Target, a ROK family protein from Pseudomonas syringae group genomosp. 2 (possibly one domain of it): MPLDLDTPLHAHQPLSLNERKLLDILRRRGAITRATVSTEMDLAQKSVHRLIEELISRGLLRSGERVKNGRGQPSPRIELVNEAVYVIGVSINTDSAVVCIADLGCNVLEQVTLRTPPLSRNSTLDSLDQTIESMLQRNGIEAQRVIGMGFAIAGFFFS
Starting binder, a 63-residue minibinder: MSEKIEVELPDGRKVEVDAEKAILPLMKLAAAWFEEHGESQEVVFKFLNPKKVTLEPVKEEEE

Computed backbone of the complex, before any changes:
Amino acid sequence: MPLDLDTPLHAHQPLSLNERKLLDILRRRGAITRATVSTEMDLAQKSVHRLIEELISRGLLRSGERVKNGRGQPSPRIELVNEAVYVIGVSINTDSAVVCIADLGCNVLEQVTLRTPPLSRNSTLDSLDQTIESMLQRNGIEAQRVIGMGFAIAGFFFS
Amino acid sequence: MSEKIEVELPDGRKVEVDAEKAILPLMKLAAAWFEEHGESQEVVFKFLNPKKVTLEPVKEEEE
């Protein structure tokens, strides 16, 4: 691995359909067992094992704690590594811009609204850049963990 | 550190930008892309590998 230690792979690979579905299940349910994944996704255990092991190797999932109540839960639960990666969302409209940061679990860590009068494109982008940098610092997010940025602009911004 | 990031545009062009520490060069590239095409769009930058990024339009599902 040419980059950092630990779990975030700064690669790279898009998520397959099944990978996206599994992440969505984990977002809704929290930590669950491999058997529950097999039932929810209607996948054979071998397919589930491969899917989960690949996501663990990419640092997006981990084998979580065993629930020890009830006398030795036999299998570990699988859970998101929420802090593995982050995404930035930027929406620019005529008079305002909204920036948000979310983690892998889709938890919005912070949302900031800026007023963006139509003075100049560069001034607005400079303000957004400073805002994003401050948001990353406030939330303790290393830039390398940001894996994507959504960027939406209303056409009136450029006219 | 003179870091370059290769950005692949939706039309297949590849552009290098300086991404020393900030997202600003990517936002400028997105703004330039929208200006070139004359319409508002939603785009996503996907940060692949340390030195590779793709810019992808977000398409509405209509079919």
């Amino acid at each position: 691995m040419p980059l950092d230690l630990d779990t975030p792979l700064h690669a790279h690979q898009p998520l397959s359909l099944n990978e996206r579905k599994l992440l969505d299940i984990l977002r809704r349910r929290g930590a669950i067992t491999r058997a529950t994944v097999s039932t929810e996704m209607d996948l054979a255990q071998k397919s589930v094992h491969r899917l989960i092991e690949e996501l663990i190797s990419r640092g997006l999932l981990r084998s979580g704690e065993r629930v020890k109540n009830g006398r030795g839960q036999p299998s570990p639960r699988i859970e998101l590594v929420n802090e593995a990666v982050y995404v930035i969302g930027v929406s620019i409209n005529t008079d305002s811009a909204v920036v948000c940061i979310a983690d892998l679990g889709c938890n919005v860590l912070e949302q900031v609204t800026l007023r963006t009068p139509p003075l100049s494109r560069n001034s607005t982008l400079d303000s957004l850049d400073q805002t994003i940098e401050s948001m990353l610092q406030r939330n303790g997010i290393e830039a390398q963990r940001v894996i994507g940025m959504g960027f939406a602009i209303a056409g009136f911004f450029f006219s | 550190m003179s870091e370059k990031i290769e950005v692949e545009l939706p039309d297949g062009r590849k552009v290098e930008v300086d991404a020393e520490k900030a997202i600003l060069p990517l936002m400028k590239l997105a703004a330039a892309w929208f200006e070139e095409h004359g319409e508002s769009q939603e785009v996503v930058f996907k940060f692949l590998n340390p030195k590779k990024v793709t810019l992808e339009p977000v398409k509405e599902e209509e079919e």

Where does the binder sit on the target? It is modelled against a mostly greasy surface. The target supplies a strand, V146 to I153, helix residues including R121, L125, L128, D129, I132 and L136, and loop residues near its start, such as L3, L5 and H12. ROK proteins are a family of sugar kinases and transcriptional repressors.

What does the starting binder place there? Its helix sets L24, M27 and K28 against the target's L125, with M27 also reaching L128, D129, M149 and F151. F34 lies against the target's F151, I153 and F158, and E35 forms a salt bridge with R121. Next to the helix, a binder strand pairs backbone to backbone with the target's: Q41 with I153, V43 with F151, F45 with M149 and F47 with I147.

How far can the answers below be trusted? Structures and effects on binding alike are computed by a prediction model; they are plausible estimates, and nothing here has been measured. Each candidate is compared with the reference, the best design so far.

Can you tell me, please, whether binding to the target gets worse or better with the F34Y, Q41M, L48F, N49L variant?
Prediction: Worse, most likely, so the reference stays. In the reference, helix residue F34 rests on the target's F151, I153 and F158, while Q41 pairs through its backbone with I153. L48 and N49, at the strand's end, only graze H12. The candidate has no reliably modelled placement, so its new contacts are unknown. Tyrosine adds a polar hydroxyl to a greasy patch, which may hurt, but four replacements arrive together and none can be singled out.

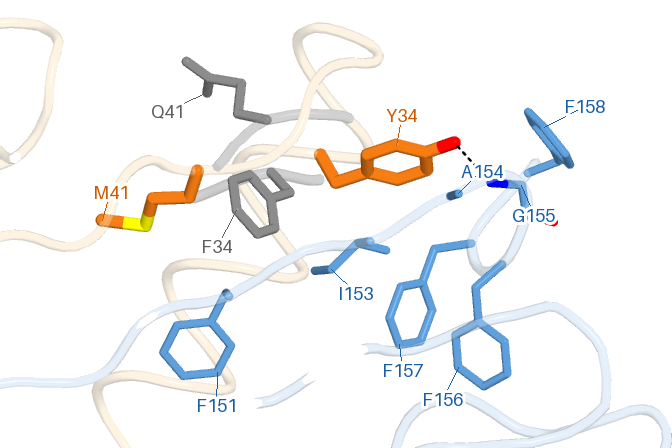
Close-up of F34Y and Q41M, with the old side chains gray, the new ones orange and target residues, among them F151, I153 and F158, blue. Throughout, dashed lines are the polar contacts of just the one model drawn; the text counts only contacts that most of the models share.

How's binding affected by L24Y, E35M, E42Y and V44H?
Prediction: Negatively; the reference is kept. Before the change, helix residue L24 packs against the target's L125 and D129, E35 holds R121 in a salt bridge, and strand residue E42 lies on A152. V44 makes only faint contact with M149 and G150. The model is unsure where the candidate sits. One likely cost is at E35: methionine has no charge to offer R121. The other three replacements may share the blame.

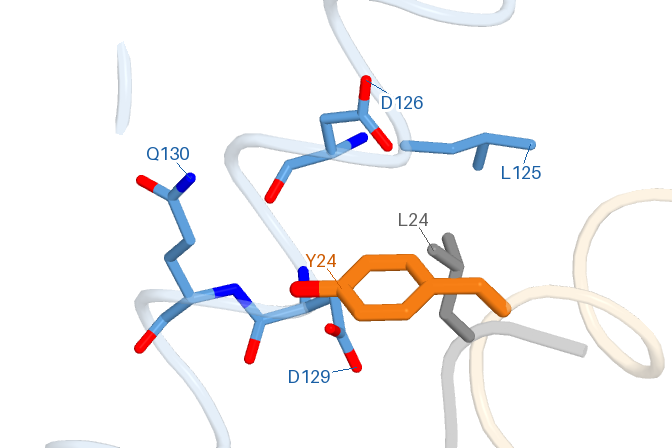
Close-up of L24Y, laid onto the earlier design's pose, near target residues L125, D126, D129 and Q130.

Is this binder a worse binder after Q41F and L48Y than the reference is?
Prediction: Yes, it is expected to bind worse, and the reference is unchanged. Q41, in the loop leading into the strand, pairs with the target's I153 through its backbone; L48 has only a slight contact with H12. Neither new aromatic side chain has a dependable modelled position. Since Q41's listed contact doesn't involve its side chain, the contacts leave the drop unexplained.

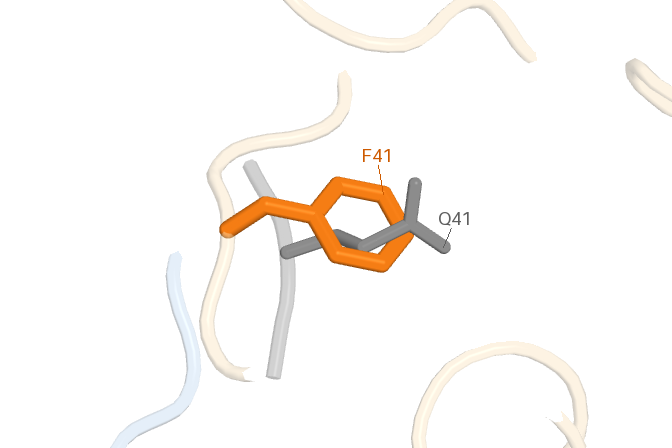
Close-up of Q41F, with no target residue close enough to be drawn.

Can you tell me, please, whether binding to the target gets worse or better with the E42R, F45N variant?
Prediction: Worse, most likely, and neither replacement is carried forward. Both residues lie on the binder's pairing strand. E42 rests on the target's A152, and F45 covers M149 as well as pairing with its backbone. The candidate's own pose is uncertain. Asparagine is smaller and more polar than phenylalanine, so it probably covers M149 less well, though E42R could also contribute.

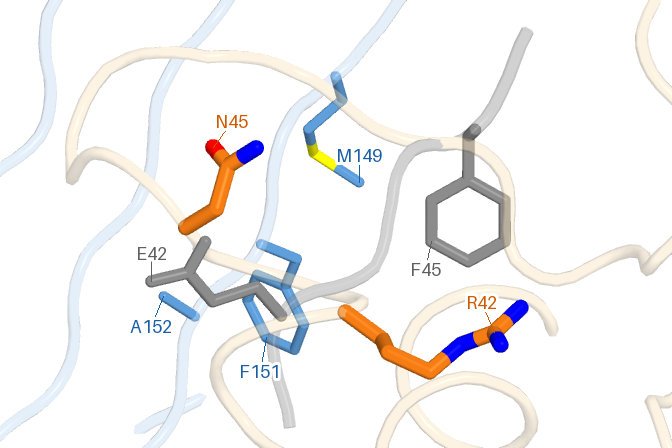
Close-up of E42R and F45N, laid onto the earlier design's pose, near target residues M149, F151 and A152.

How's binding affected by A30D and E42M?
Prediction: Negatively, so the reference remains. A30, on the helix, touches the target's F151, and E42 touches A152. The model doesn't settle on a placement for the pair. Aspartate would bring a charge to a spot where alanine meets an aromatic ring, a plausible penalty, but E42M is not tested separately.

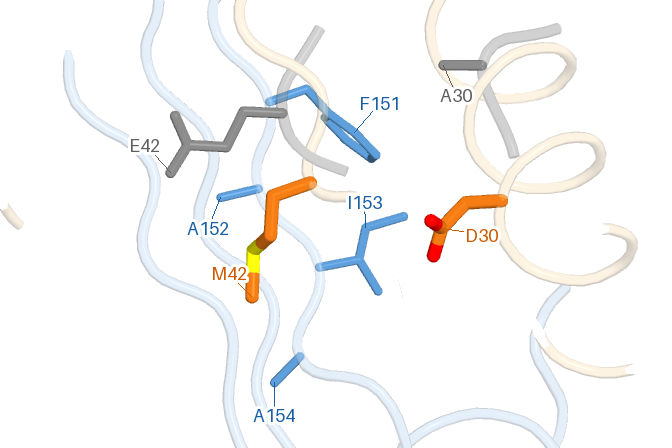
Close-up of E42M and A30D near target residues F151, A152, I153 and A154.

Is this binder a worse binder after E35Q and V43I than the reference is?
Prediction: Yes, it probably binds worse; the reference stands. E35 has its salt bridge with the target's R121, while V43, mid-strand, pairs with F151 and packs against it. The candidate's contacts can't be read with confidence. Glutamine is neutral and cannot keep that salt bridge, which may explain the loss, although V43I changes at the same time.

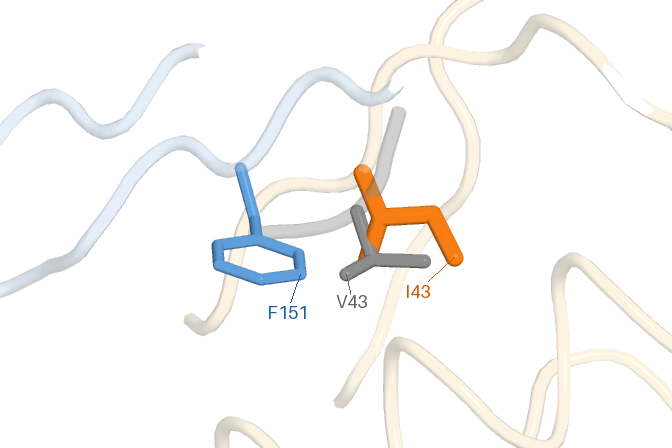
Close-up of V43I near target residue F151.

Can you tell me, please, whether binding to the target gets worse or better with the I23F, F34L variant?
Prediction: Better, most likely, and this candidate becomes the reference. On the helix, I23 merely brushes the target's I88, D129, I132 and M149; F23 packs firmly among L3, I88, I132, L136, V146 and M149. L34 keeps I153 but gives up F151 and F158. The larger aromatic at 23 plausibly fills more of a greasy pocket, and that may outweigh the smaller contact at 34. The two are not separated.

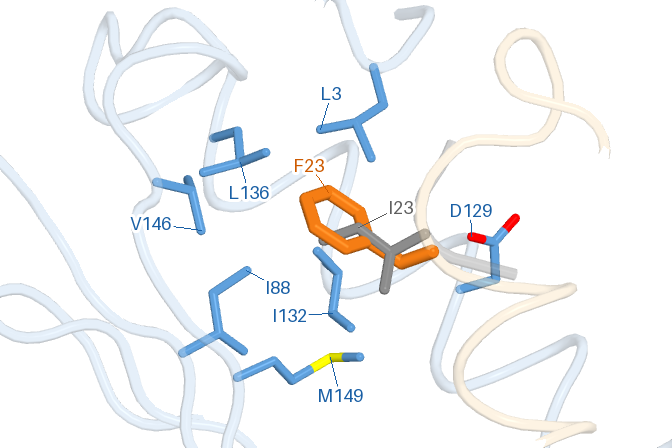
Close-up of I23F near target residues L3, I88, D129, I132, L136, V146 and M149.

How's binding affected by E42A?
Prediction: Positively, and A42 joins the reference. This replacement stands alone, so the predicted gain belongs to it. Both the old glutamate and the new alanine lie on the target's A152, so the contact list itself barely changes. The likely reason is that a small, uncharged side chain suits this nonpolar neighbor better than an acid does.

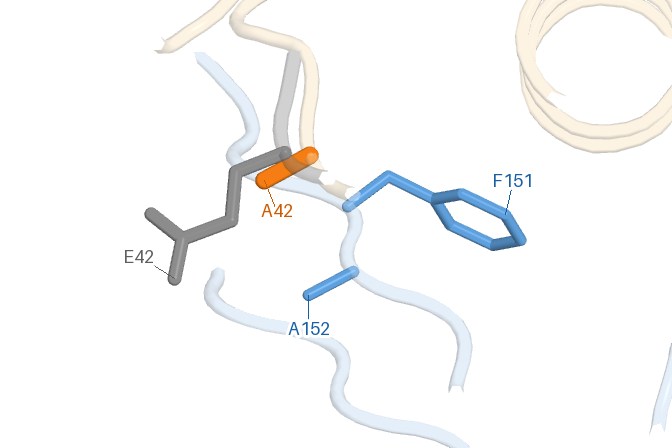
Close-up of E42A near target residues F151 and A152.

Is this binder a worse binder after F23M, L24A, L34I and K51Y than the reference is?
Prediction: Yes, it is predicted to bind far worse, and the reference holds. F23 sits among the target's L3, I88, I132, L136 and V146. L24 packs on L125 and D129, with its backbone hydrogen-bonding to D129, while L34 covers I153. In the loop after the strand, K51 packs on L5 and forms a salt bridge with D6. No trustworthy pose remains. Alanine is much smaller than leucine, so lost greasy contact at 24 is one likely cause among four replacements.

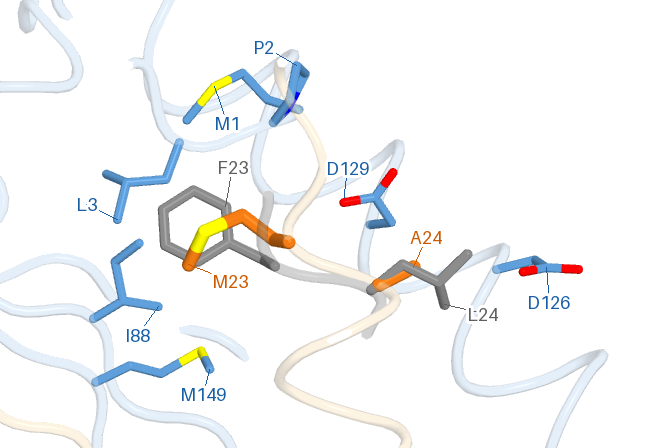
Close-up of F23M and L24A near target residues including L3, I88, D126, D129 and M149.

Can you tell me, please, whether binding to the target gets worse or better with the L48R, N49P variant?
Prediction: Better, most likely, and both replacements enter the reference. L48 hardly meets the target's H12, whereas R48's side chain hydrogen-bonds to the H12 backbone and packs on P14. N49 gives up hydrogen bonds to H12 and to the L9 backbone; P49 keeps its packing on P8 and H12 and adds L5. Arginine's long, polar side chain may suit this loop better than leucine, but the pair is judged together.

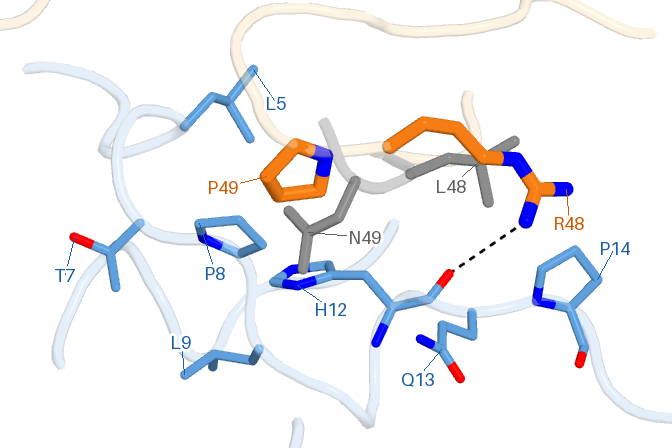
Close-up of N49P and L48R near target residues including L5, P8, L9, H12 and P14.

How's binding affected by A22F?
Prediction: Negatively, and A22 stays in the reference. At the start of the helix, A22 lightly touches the target's L3 and D129. F22 packs on L3 and L5, and M27 gains L125. More contact, then, comes with a worse prediction, and the contacts don't show why.

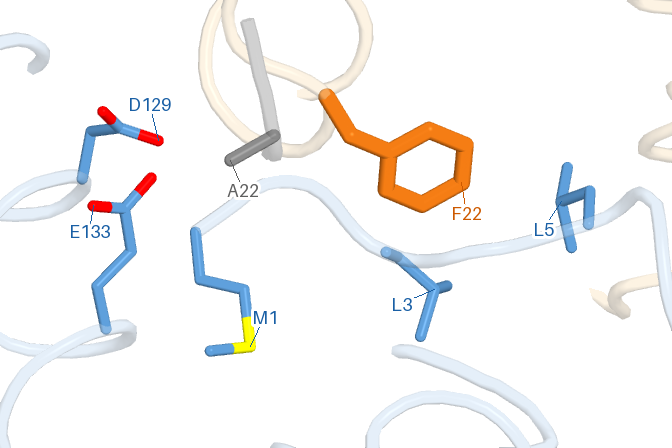
Close-up of A22F near target residues M1, L3, L5, D129 and E133.

Is this binder a worse binder after A22P, A32D, V44I and K51N than the reference is?
Prediction: No, it is expected to bind better, and it becomes the reference. D32, on the helix, forms a salt bridge with the target's R121, which A32 only grazed. P22 has no lasting contact, I44 touches M149 faintly, and N51 loses K51's backbone pairing with L5 and its salt bridge with D6. The new opposite charge facing R121 is the likeliest benefit, though the four replacements are not separated.

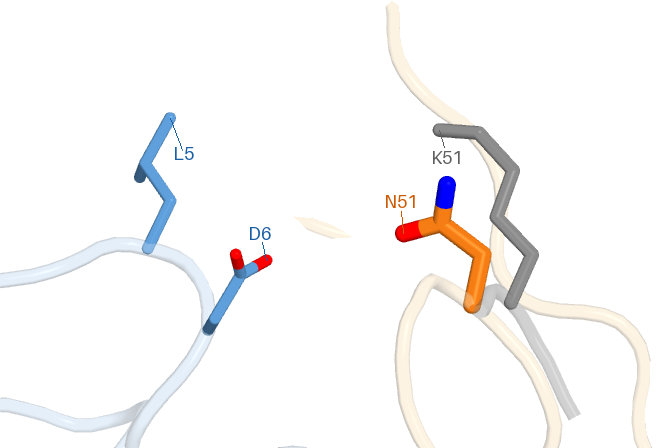
Close-up of K51N near target residues L5 and D6.

Can you tell me, please, whether binding to the target gets worse or better with the E20G, P25E, G38P, P50G variant?
Prediction: Better, most likely, and all four replacements are carried forward. Positions 20, 38 and 50 are in loops and 25 is on the helix. None has a steady contact with the target before or after; G20 at most skims M1. The interface therefore gives no explanation for the gain.

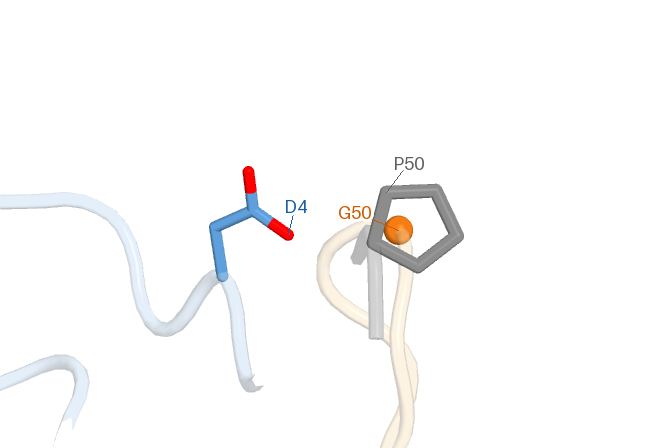
Close-up of P50G near target residue D4.

How's binding affected by R13S and K59G?
Prediction: It isn't, really; the candidate comes out about level, and the reference is retained. R13, on an outlying strand, and K59, in a loop near the binder's end, have no steady contact with the target, and neither do their replacements. Little change is what one would expect from positions away from the interface.

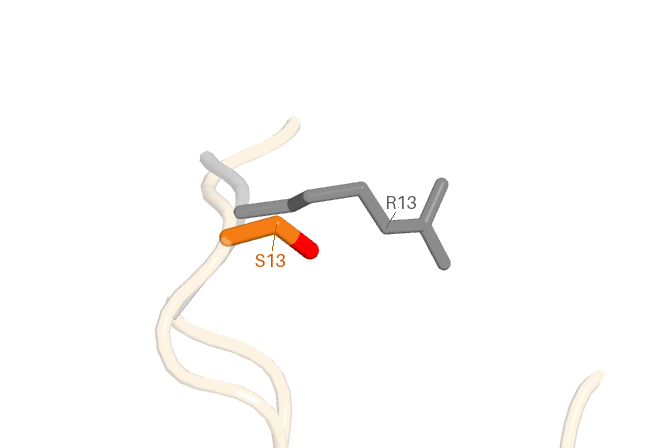
Close-up of R13S, with no target residue close enough to be drawn.

Is this binder a worse binder after D32A and R48P than the reference is?
Prediction: Yes, it likely binds worse, so D32 and R48 remain. A32 loses the salt bridge to the target's R121. R48 has only light contact with L5 and H12 in this reference, and P48 still grazes H12, while F47's backbone gains a hydrogen bond to H12. Losing the charge pair at 32 is the more evident cost, but R48P may add to it.

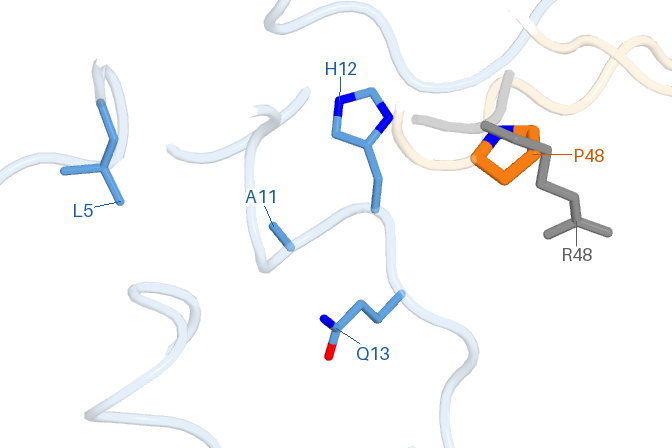
Close-up of R48P near target residues L5, A11, H12 and Q13.

Can you tell me, please, whether binding to the target gets worse or better with the A19E, L24F, K28L, F45W variant?
Prediction: Worse, most likely, and the reference is left as it is. Yet the contacts mostly grow: F24 keeps the target's L125 and D129 and adds D126, L28 packs on L125, and K21 gains a salt bridge with D126. E19 still only skims the target's first residues, and W45 keeps both its packing on M149 and its backbone pairing. Nothing in these contacts accounts for the decline.

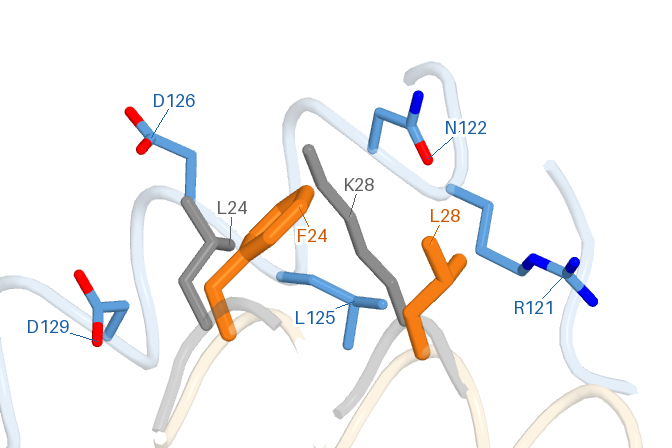
Close-up of L24F and K28L near target residues R121, N122, L125, D126 and D129.

Which design is the overall best? It is the reference that includes E20G, P25E, G38P and P50G, predicted to bind far better than the starting binder, with a confidently modelled interface.
Final binder: MSEKIEVELPDGRKVEVDAGKPFLELMKLAADWLEEHPESQAVIFKFRPGNKVTLEPVKEEEE

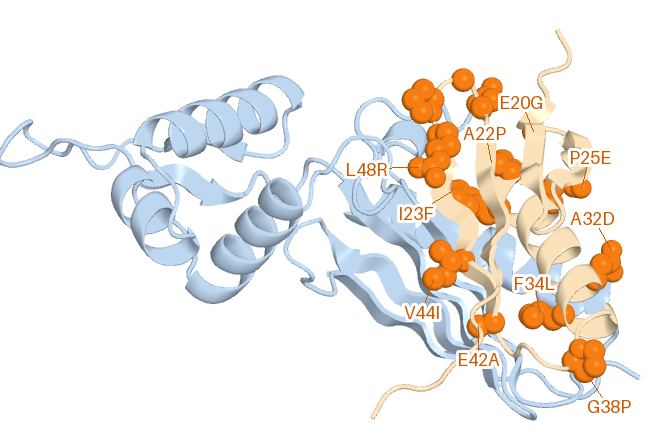
The whole final complex, with the target pale blue, the binder pale orange and side chains that differ from the start shown as orange spheres.

What does this target want from a binder? The predictions favor a greasy helix face: F23 among the target's I88, I132, L136 and V146, L24 on L125, M27 across L125, M149 and F151, and L34 on F151 and I153. Every group containing a change at L24 is predicted worse, whether to tyrosine, alanine or phenylalanine, but always with other replacements. M27 is never varied.

Where does charge help? Near the target's R121, acids look favorable. E35 and D32 both form salt bridges with it, and groups that remove either acid fall, though none isolates the effect.

What suits the strand? Backbone pairing from Q41 through F47 runs along the target's strand, with F45 on M149. At 42, small and uncharged is the clearest lesson, because E42A is tested alone; tyrosine, arginine and methionine there appear only in groups that do worse. At 48, arginine appears in a better group, while phenylalanine, tyrosine and proline appear in worse ones.

What is best avoided? The predictions advise against giving up the acids facing R121, shrinking L24, or placing bulk at 42. They also caution against counting contacts alone: A22F adds some and is still predicted worse.